Scientist: The target is methylated-DNA--[protein]-cysteine S-methyltransferase from Lactobacillales.

Target sequence: MSNMSEIKHIYWSQLNFLEWQMIVAKTEKGLCFIGSNQGTAKELEKWMRKRYSDFKLIQDDDKLAASIEALTNYLKGKQRDFKIELDIIGTDFQKDVWESLKAIPYGETRNYSMIADSIKRPKAVRAVGTAIGANPLLIIVPCHRVLGKNKRLTGYRGGLAMKERLIALESAK

Starting minibinder: SQEEYDELAQRFFEELSLSDQQKVYQRYERAEKRLIKRHKERPPGETEEEREERYEREEKREFNRLVIFVYEASQ

Colleague: All structures and binding effects here are computed predictions, not measurements.

Scientist: What does binder Gln10 to Phe, in helix 1, do?

Colleague: It is predicted to improve binding, making this design the incumbent. Gln10 grazes target Arg126 and Thr130, while Phe finds no steady partner. Elsewhere, binder Glu29 meets target Arg121, but binder Asn64 loses its hydrogen bond to Arg126, and binder Lys60 approaches that like charge. These contacts don't explain the gain.

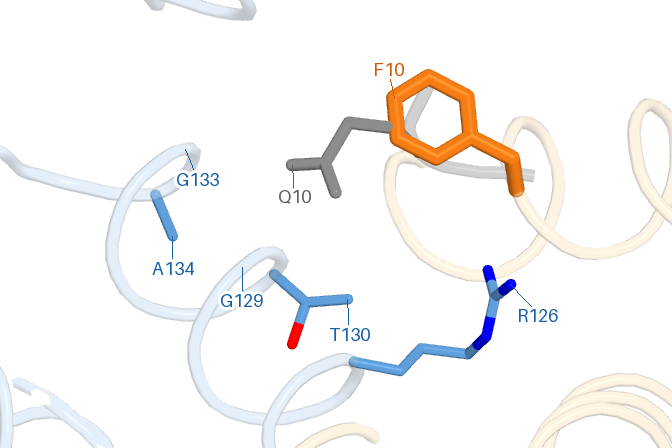
Gln10 to Phe, with the old side chain gray, the new one orange, and target residues including Arg126 and Thr130 blue. Here and below, any dashes link polar atoms that lie close in one sampled model; the discussion ignores those that don't recur across predictions.

Scientist: And Glu59 to Arg, in helix 3?

Colleague: The modelled interaction gets much weaker. Glu59 rests against target Arg126, and the substitution puts two positive charges side by side, which probably repel.

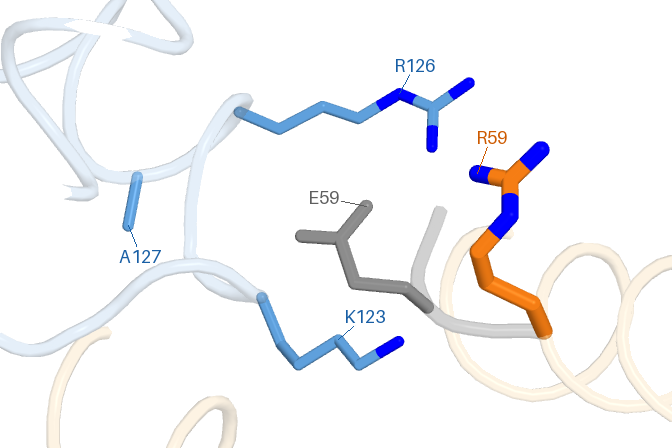
Glu59 to Arg, with target Lys123, Arg126 and Ala127.

Scientist: What about Ile36 to Met, in helix 2?

Colleague: Predicted binding is essentially unchanged, so the incumbent stays. Ile36 leans on target Lys123, whereas Met makes no lasting contact, suggesting that this packing contributes little.

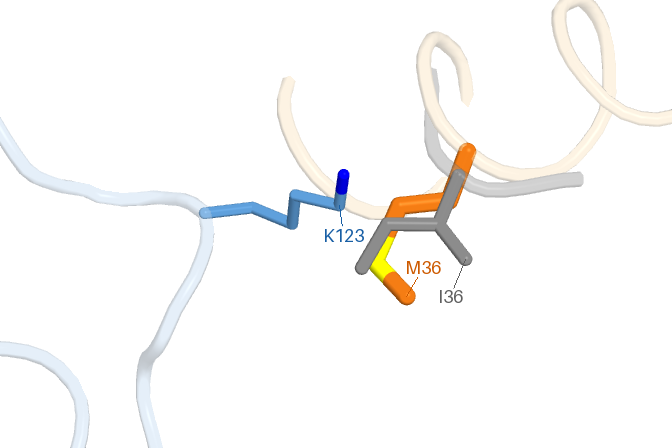
Ile36 to Met, with target Lys123.

Scientist: How does Glu59 to Met fare?

Colleague: It is predicted to impair binding. Met gives up the packing against target Arg126 and only brushes target Lys123. A neutral side chain costs less than a positive one, which fits a preference for negative charge beside these basic residues.

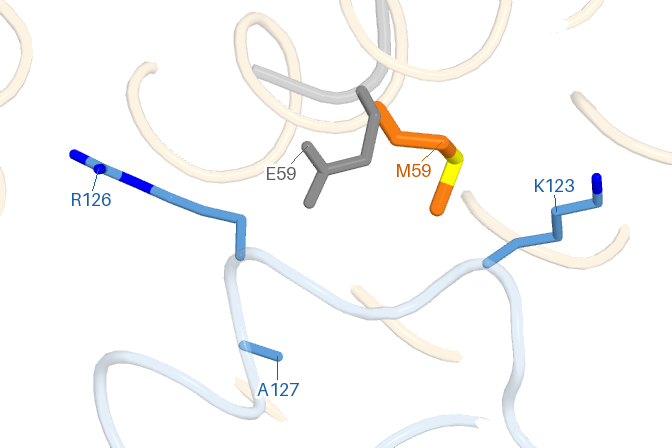
Glu59 to Met, with target Lys123, Arg126 and Ala127.

Scientist: And Leu18 to Phe, in helix 2?

Colleague: The modelled interaction weakens. Like Leu, Phe forms a backbone-to-backbone hydrogen bond with target Lys50 and lies against target Arg51, Gly90 and Thr91. Binder Glu29 leaves target Arg121, but the local contacts offer no explanation.

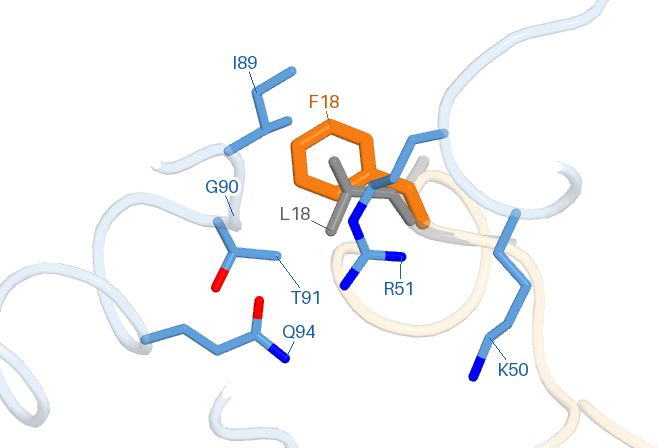
Leu18 to Phe, with target Lys50, Arg51, Gly90 and Thr91.

Scientist: What if Glu14 to Gln, Gln21 to Ser and Tyr55 to Asp come together, one in each helix?

Colleague: That combination is predicted to impair binding. Position 14 trades a backbone hydrogen bond with target Lys50 for contact with target Ala134. The short Ser21 loses the hydrogen bond to target Gln94, and Asp55 replaces packing against target Lys123 with a salt bridge. This trial cannot apportion the blame.

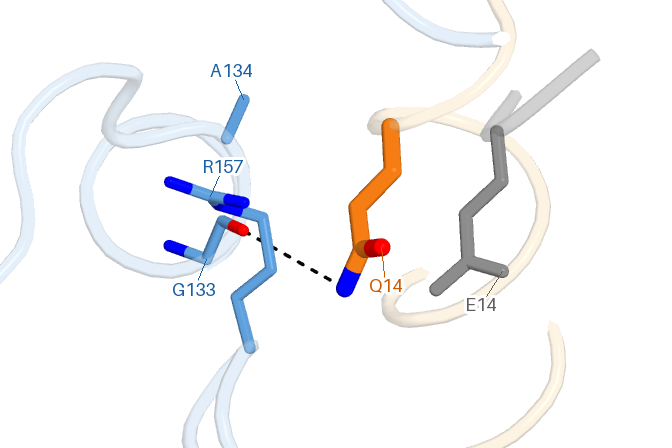
Glu14 to Gln, with target Gly133, Ala134 and Arg157.

Scientist: And Tyr55 to Asp alone?

Colleague: The modelled interaction is weaker than the incumbent's. The tyrosine's packing against target Lys123 disappears, Asp makes no steady contact this time, and binder Glu52 loses its salt bridge to that lysine. A ring along the lysine's hydrocarbon stem may be worth more here than another charge.

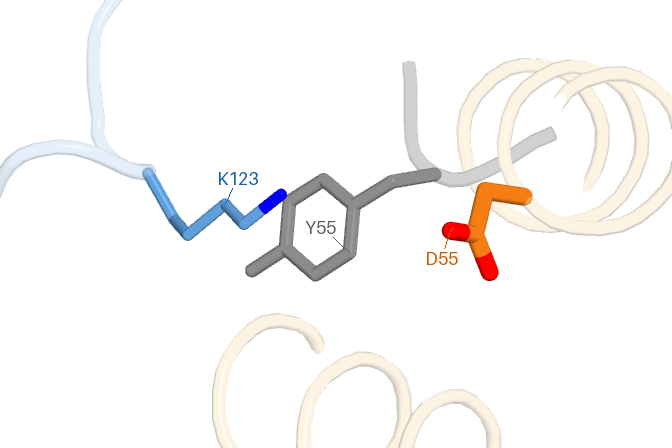
Tyr55 to Asp, with target Lys123.

Scientist: What comes of Glu14 to Lys, Tyr25 to His and Glu59 to Lys?

Colleague: They are predicted to impair binding severely, and the binder cannot be placed reliably. In the incumbent, Tyr25 extends from helix 2 to nestle among target Thr91, Phe93, Gln94 and Ala127, hydrogen bonding to Thr130 and the Ala131 backbone. The smaller His probably cannot span all that, though a positive charge at 59 is also suspect.

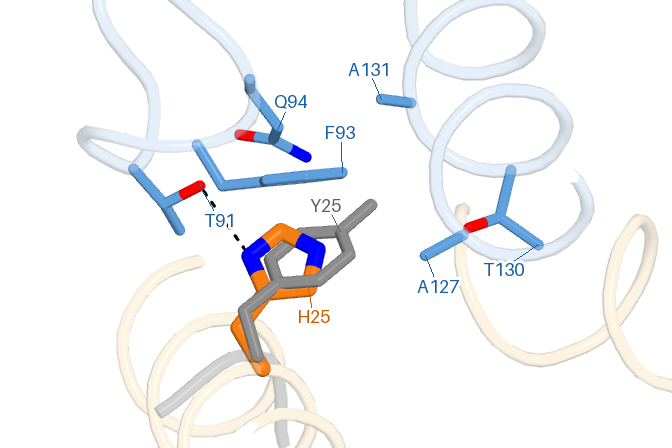
Tyr25 to His, with target Phe93, Gln94, Thr130 and Ala131.

Scientist: How about Leu18 to Ser?

Colleague: This weakens the modelled interaction. Ser loses the backbone hydrogen bond to target Lys50 and merely skims target Arg51 and Thr91. Leucine's nonpolar bulk may help hold the backbone in place for that bond.

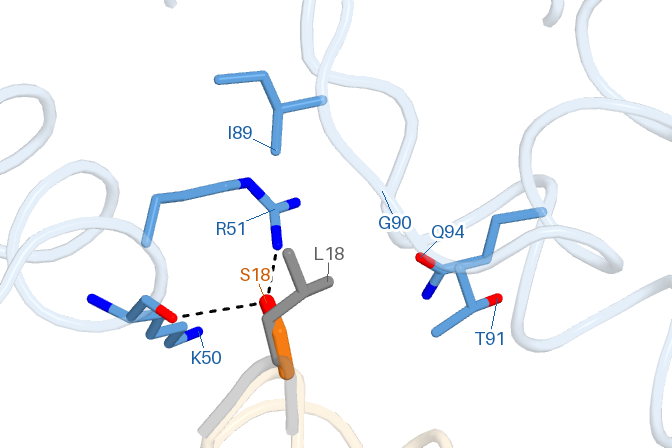
Leu18 to Ser, with target Lys50, Arg51 and Thr91.

Scientist: And Tyr25 to Lys, Tyr28 to Arg and Tyr55 to Asp together?

Colleague: The modelled interaction becomes far weaker, with no trustworthy bound arrangement. Three interface rings go at once, including Tyr28 of helix 2, which covers target Ala124 and Ala127. Lost packing and new positive charges near a basic surface are both plausible causes.

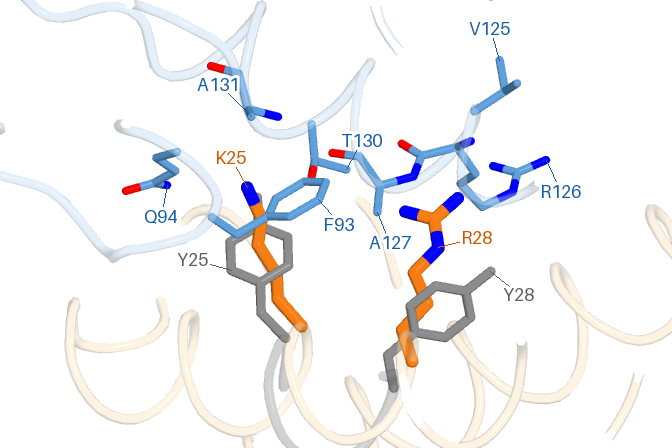
Tyr25 to Lys and Tyr28 to Arg, overlaid on the incumbent's pose, with target Phe93, Arg126, Ala127 and Thr130.

Scientist: What about Glu32 to Lys in helix 2, with Tyr55 to Phe and Lys60 to Glu in helix 3?

Colleague: The set is predicted to impair binding. Lys32 touches target Lys123 but forfeits the salt bridge to target Arg121. Phe55 preserves the packing against Lys123, and Glu60 stays against target Arg126 while removing a like-charge pairing. The lost bridge seems the likeliest cause, though it isn't isolated.

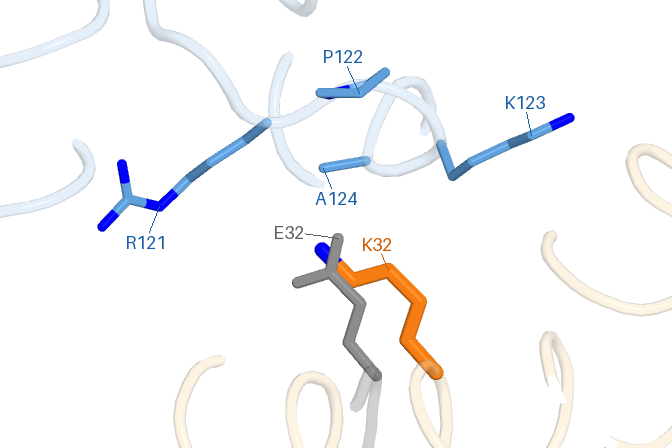
Glu32 to Lys, with target Arg121 and Lys123.

Scientist: What does Gln21 to Asn do?

Colleague: It makes the modelled interaction much weaker, leaving the binder's placement uncertain. Gln21 hydrogen bonds to target Gln94, and Asn carries the same amide one carbon closer to the backbone. Reach may matter, although the earlier variant containing Ser21 suffers less, so length alone doesn't explain so large a drop.

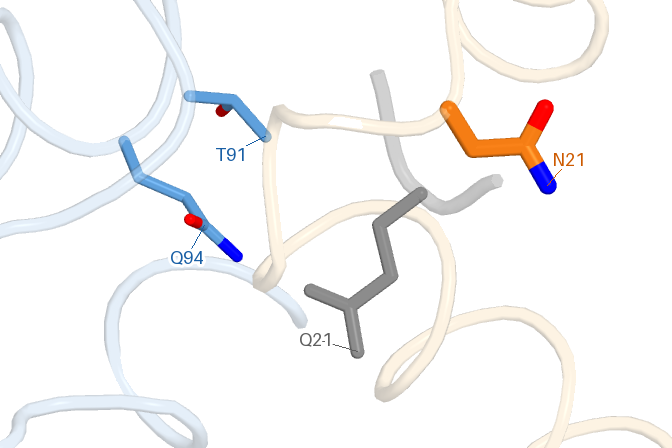
Gln21 to Asn, overlaid on the incumbent's pose, with target Thr91 and Gln94.

Scientist: And Tyr25 to His, Ile36 to Trp and Asn64 to Trp?

Colleague: Binding is predicted to be greatly impaired, and no dependable complex emerges. In the incumbent, Ile36 touches target Lys123, and Asn64, in helix 3, just reaches target Arg126. Both variants containing His25 fare badly, which points toward the tyrosine's contacts, but two bulky tryptophans could also interfere.

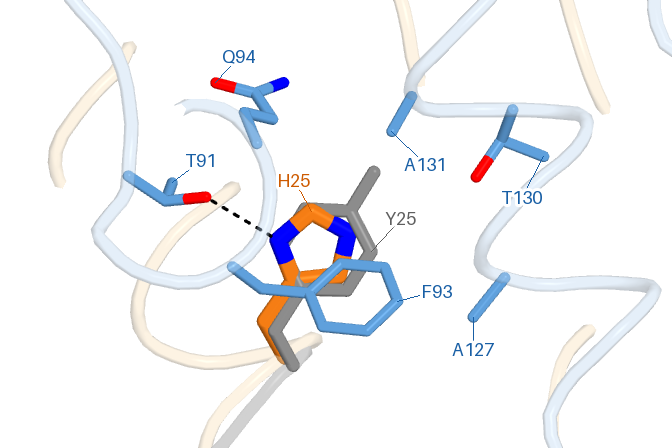
Tyr25 to His, with target Thr91, Phe93, Ala127 and Thr130.

Scientist: How does Leu16 to Tyr, in the loop between helices 1 and 2, turn out?

Colleague: The modelled interaction weakens sharply. Either residue only grazes target Lys50. Binder Leu18 slips off target Thr91 and binder Glu29 off target Arg121, which hardly accounts for the size of the effect. Perhaps the leucine helps position the helices.

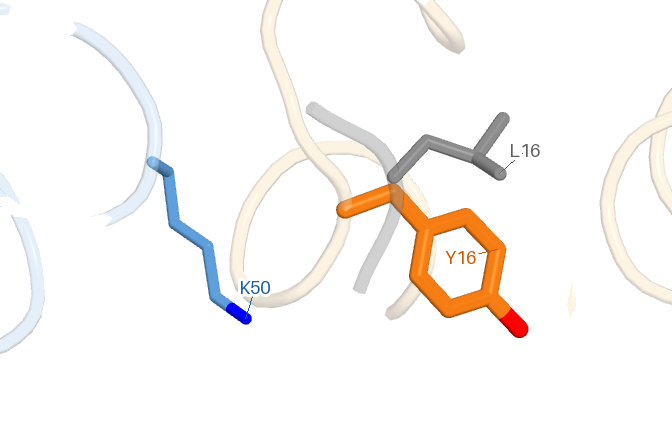
Leu16 to Tyr, with target Lys50.

Scientist: And Leu18 to Asp?

Colleague: That substitution is predicted to impair binding heavily. Asp gains a salt bridge to target Arg51 but loses the backbone bond to target Lys50 and the packing against Gly90 and Thr91. A charge pair apparently cannot replace leucine's fit.

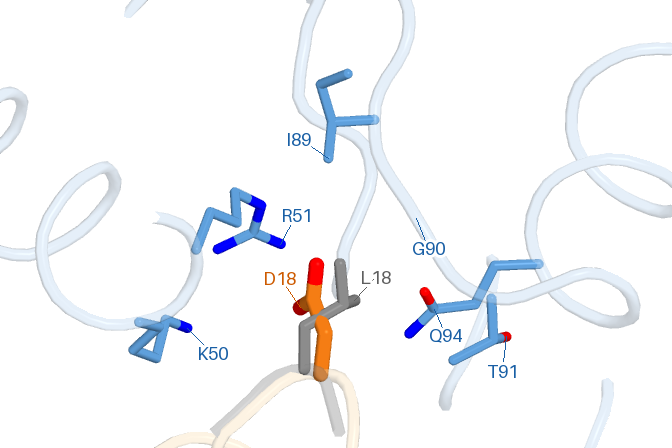
Leu18 to Asp, with target Lys50, Arg51, Gly90 and Thr91.

Scientist: What about Gln2 to Glu and Glu14 to Arg in helix 1, with Glu59 to Asp?

Colleague: The modelled interaction gets stronger, and all three enter the incumbent. Position 2 has no steady contact either way. Arg14 keeps the backbone hydrogen bond to target Lys50 and adds packing against target Gly133. Asp59 only skirts target Lys123 and Arg126 but preserves the negative charge there. Binder Asp6 and Asn64 gain hydrogen bonds to Arg126, and binder Phe10 settles against target Thr130. No single substitution can take the credit.

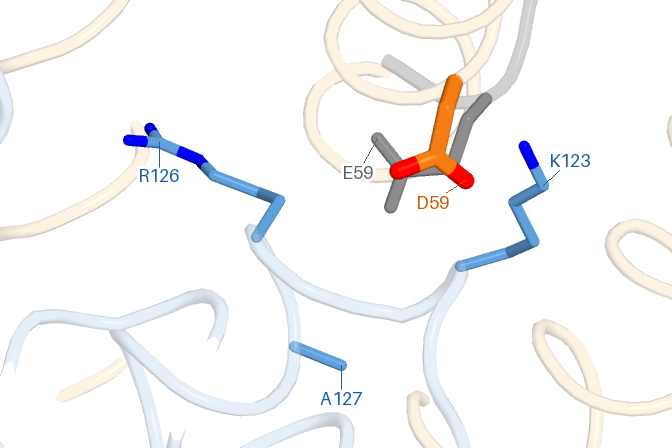
Glu59 to Asp, with target Lys123, Arg126 and Ala127.

Scientist: Which design is best overall?

Colleague: The one carrying Gln2 to Glu, Gln10 to Phe, Glu14 to Arg and Glu59 to Asp, which is predicted to bind better than the start. In its confidently modelled interface, Phe10 lies across target Gly129, Thr130, Gly133 and Gly155.

Its sequence is: SEEEYDELAFRFFRELSLSDQQKVYQRYERAEKRLIKRHKERPPGETEEEREERYEREDKREFNRLVIFVYEASQ

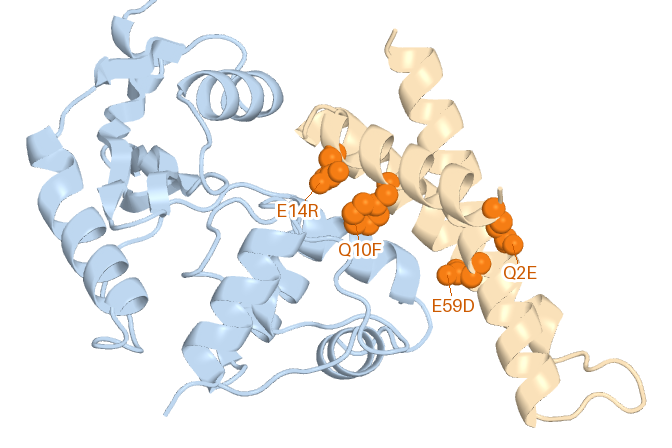
The final complex, with the target pale blue, the binder pale orange and side chains that differ from the start as orange spheres.

Scientist: So what does this target want from a binder?

Colleague: The predictions favor an interface built on helix 2: a medium-sized aliphatic Leu18 beside target Lys50 and Arg51, the long amide of Gln21 reaching target Gln94, and probably the rings of Tyr25 and Tyr28 around target Ala127, though those two change only in combinations. They also favor aromatic residues at binder position 10, near target Thr130, and at 55, against target Lys123. Acids at binder positions 32 and 59 appear to suit target Arg121 and Arg126, while 36 tolerates Met.

They argue against positive charge at 59, shortening Gln21, placing Tyr at 16, or replacing Leu18 with a larger ring or a small polar group. Even beside a basic target residue, trading a packed side chain for Asp, as at 18 or 55, is predicted to impair binding.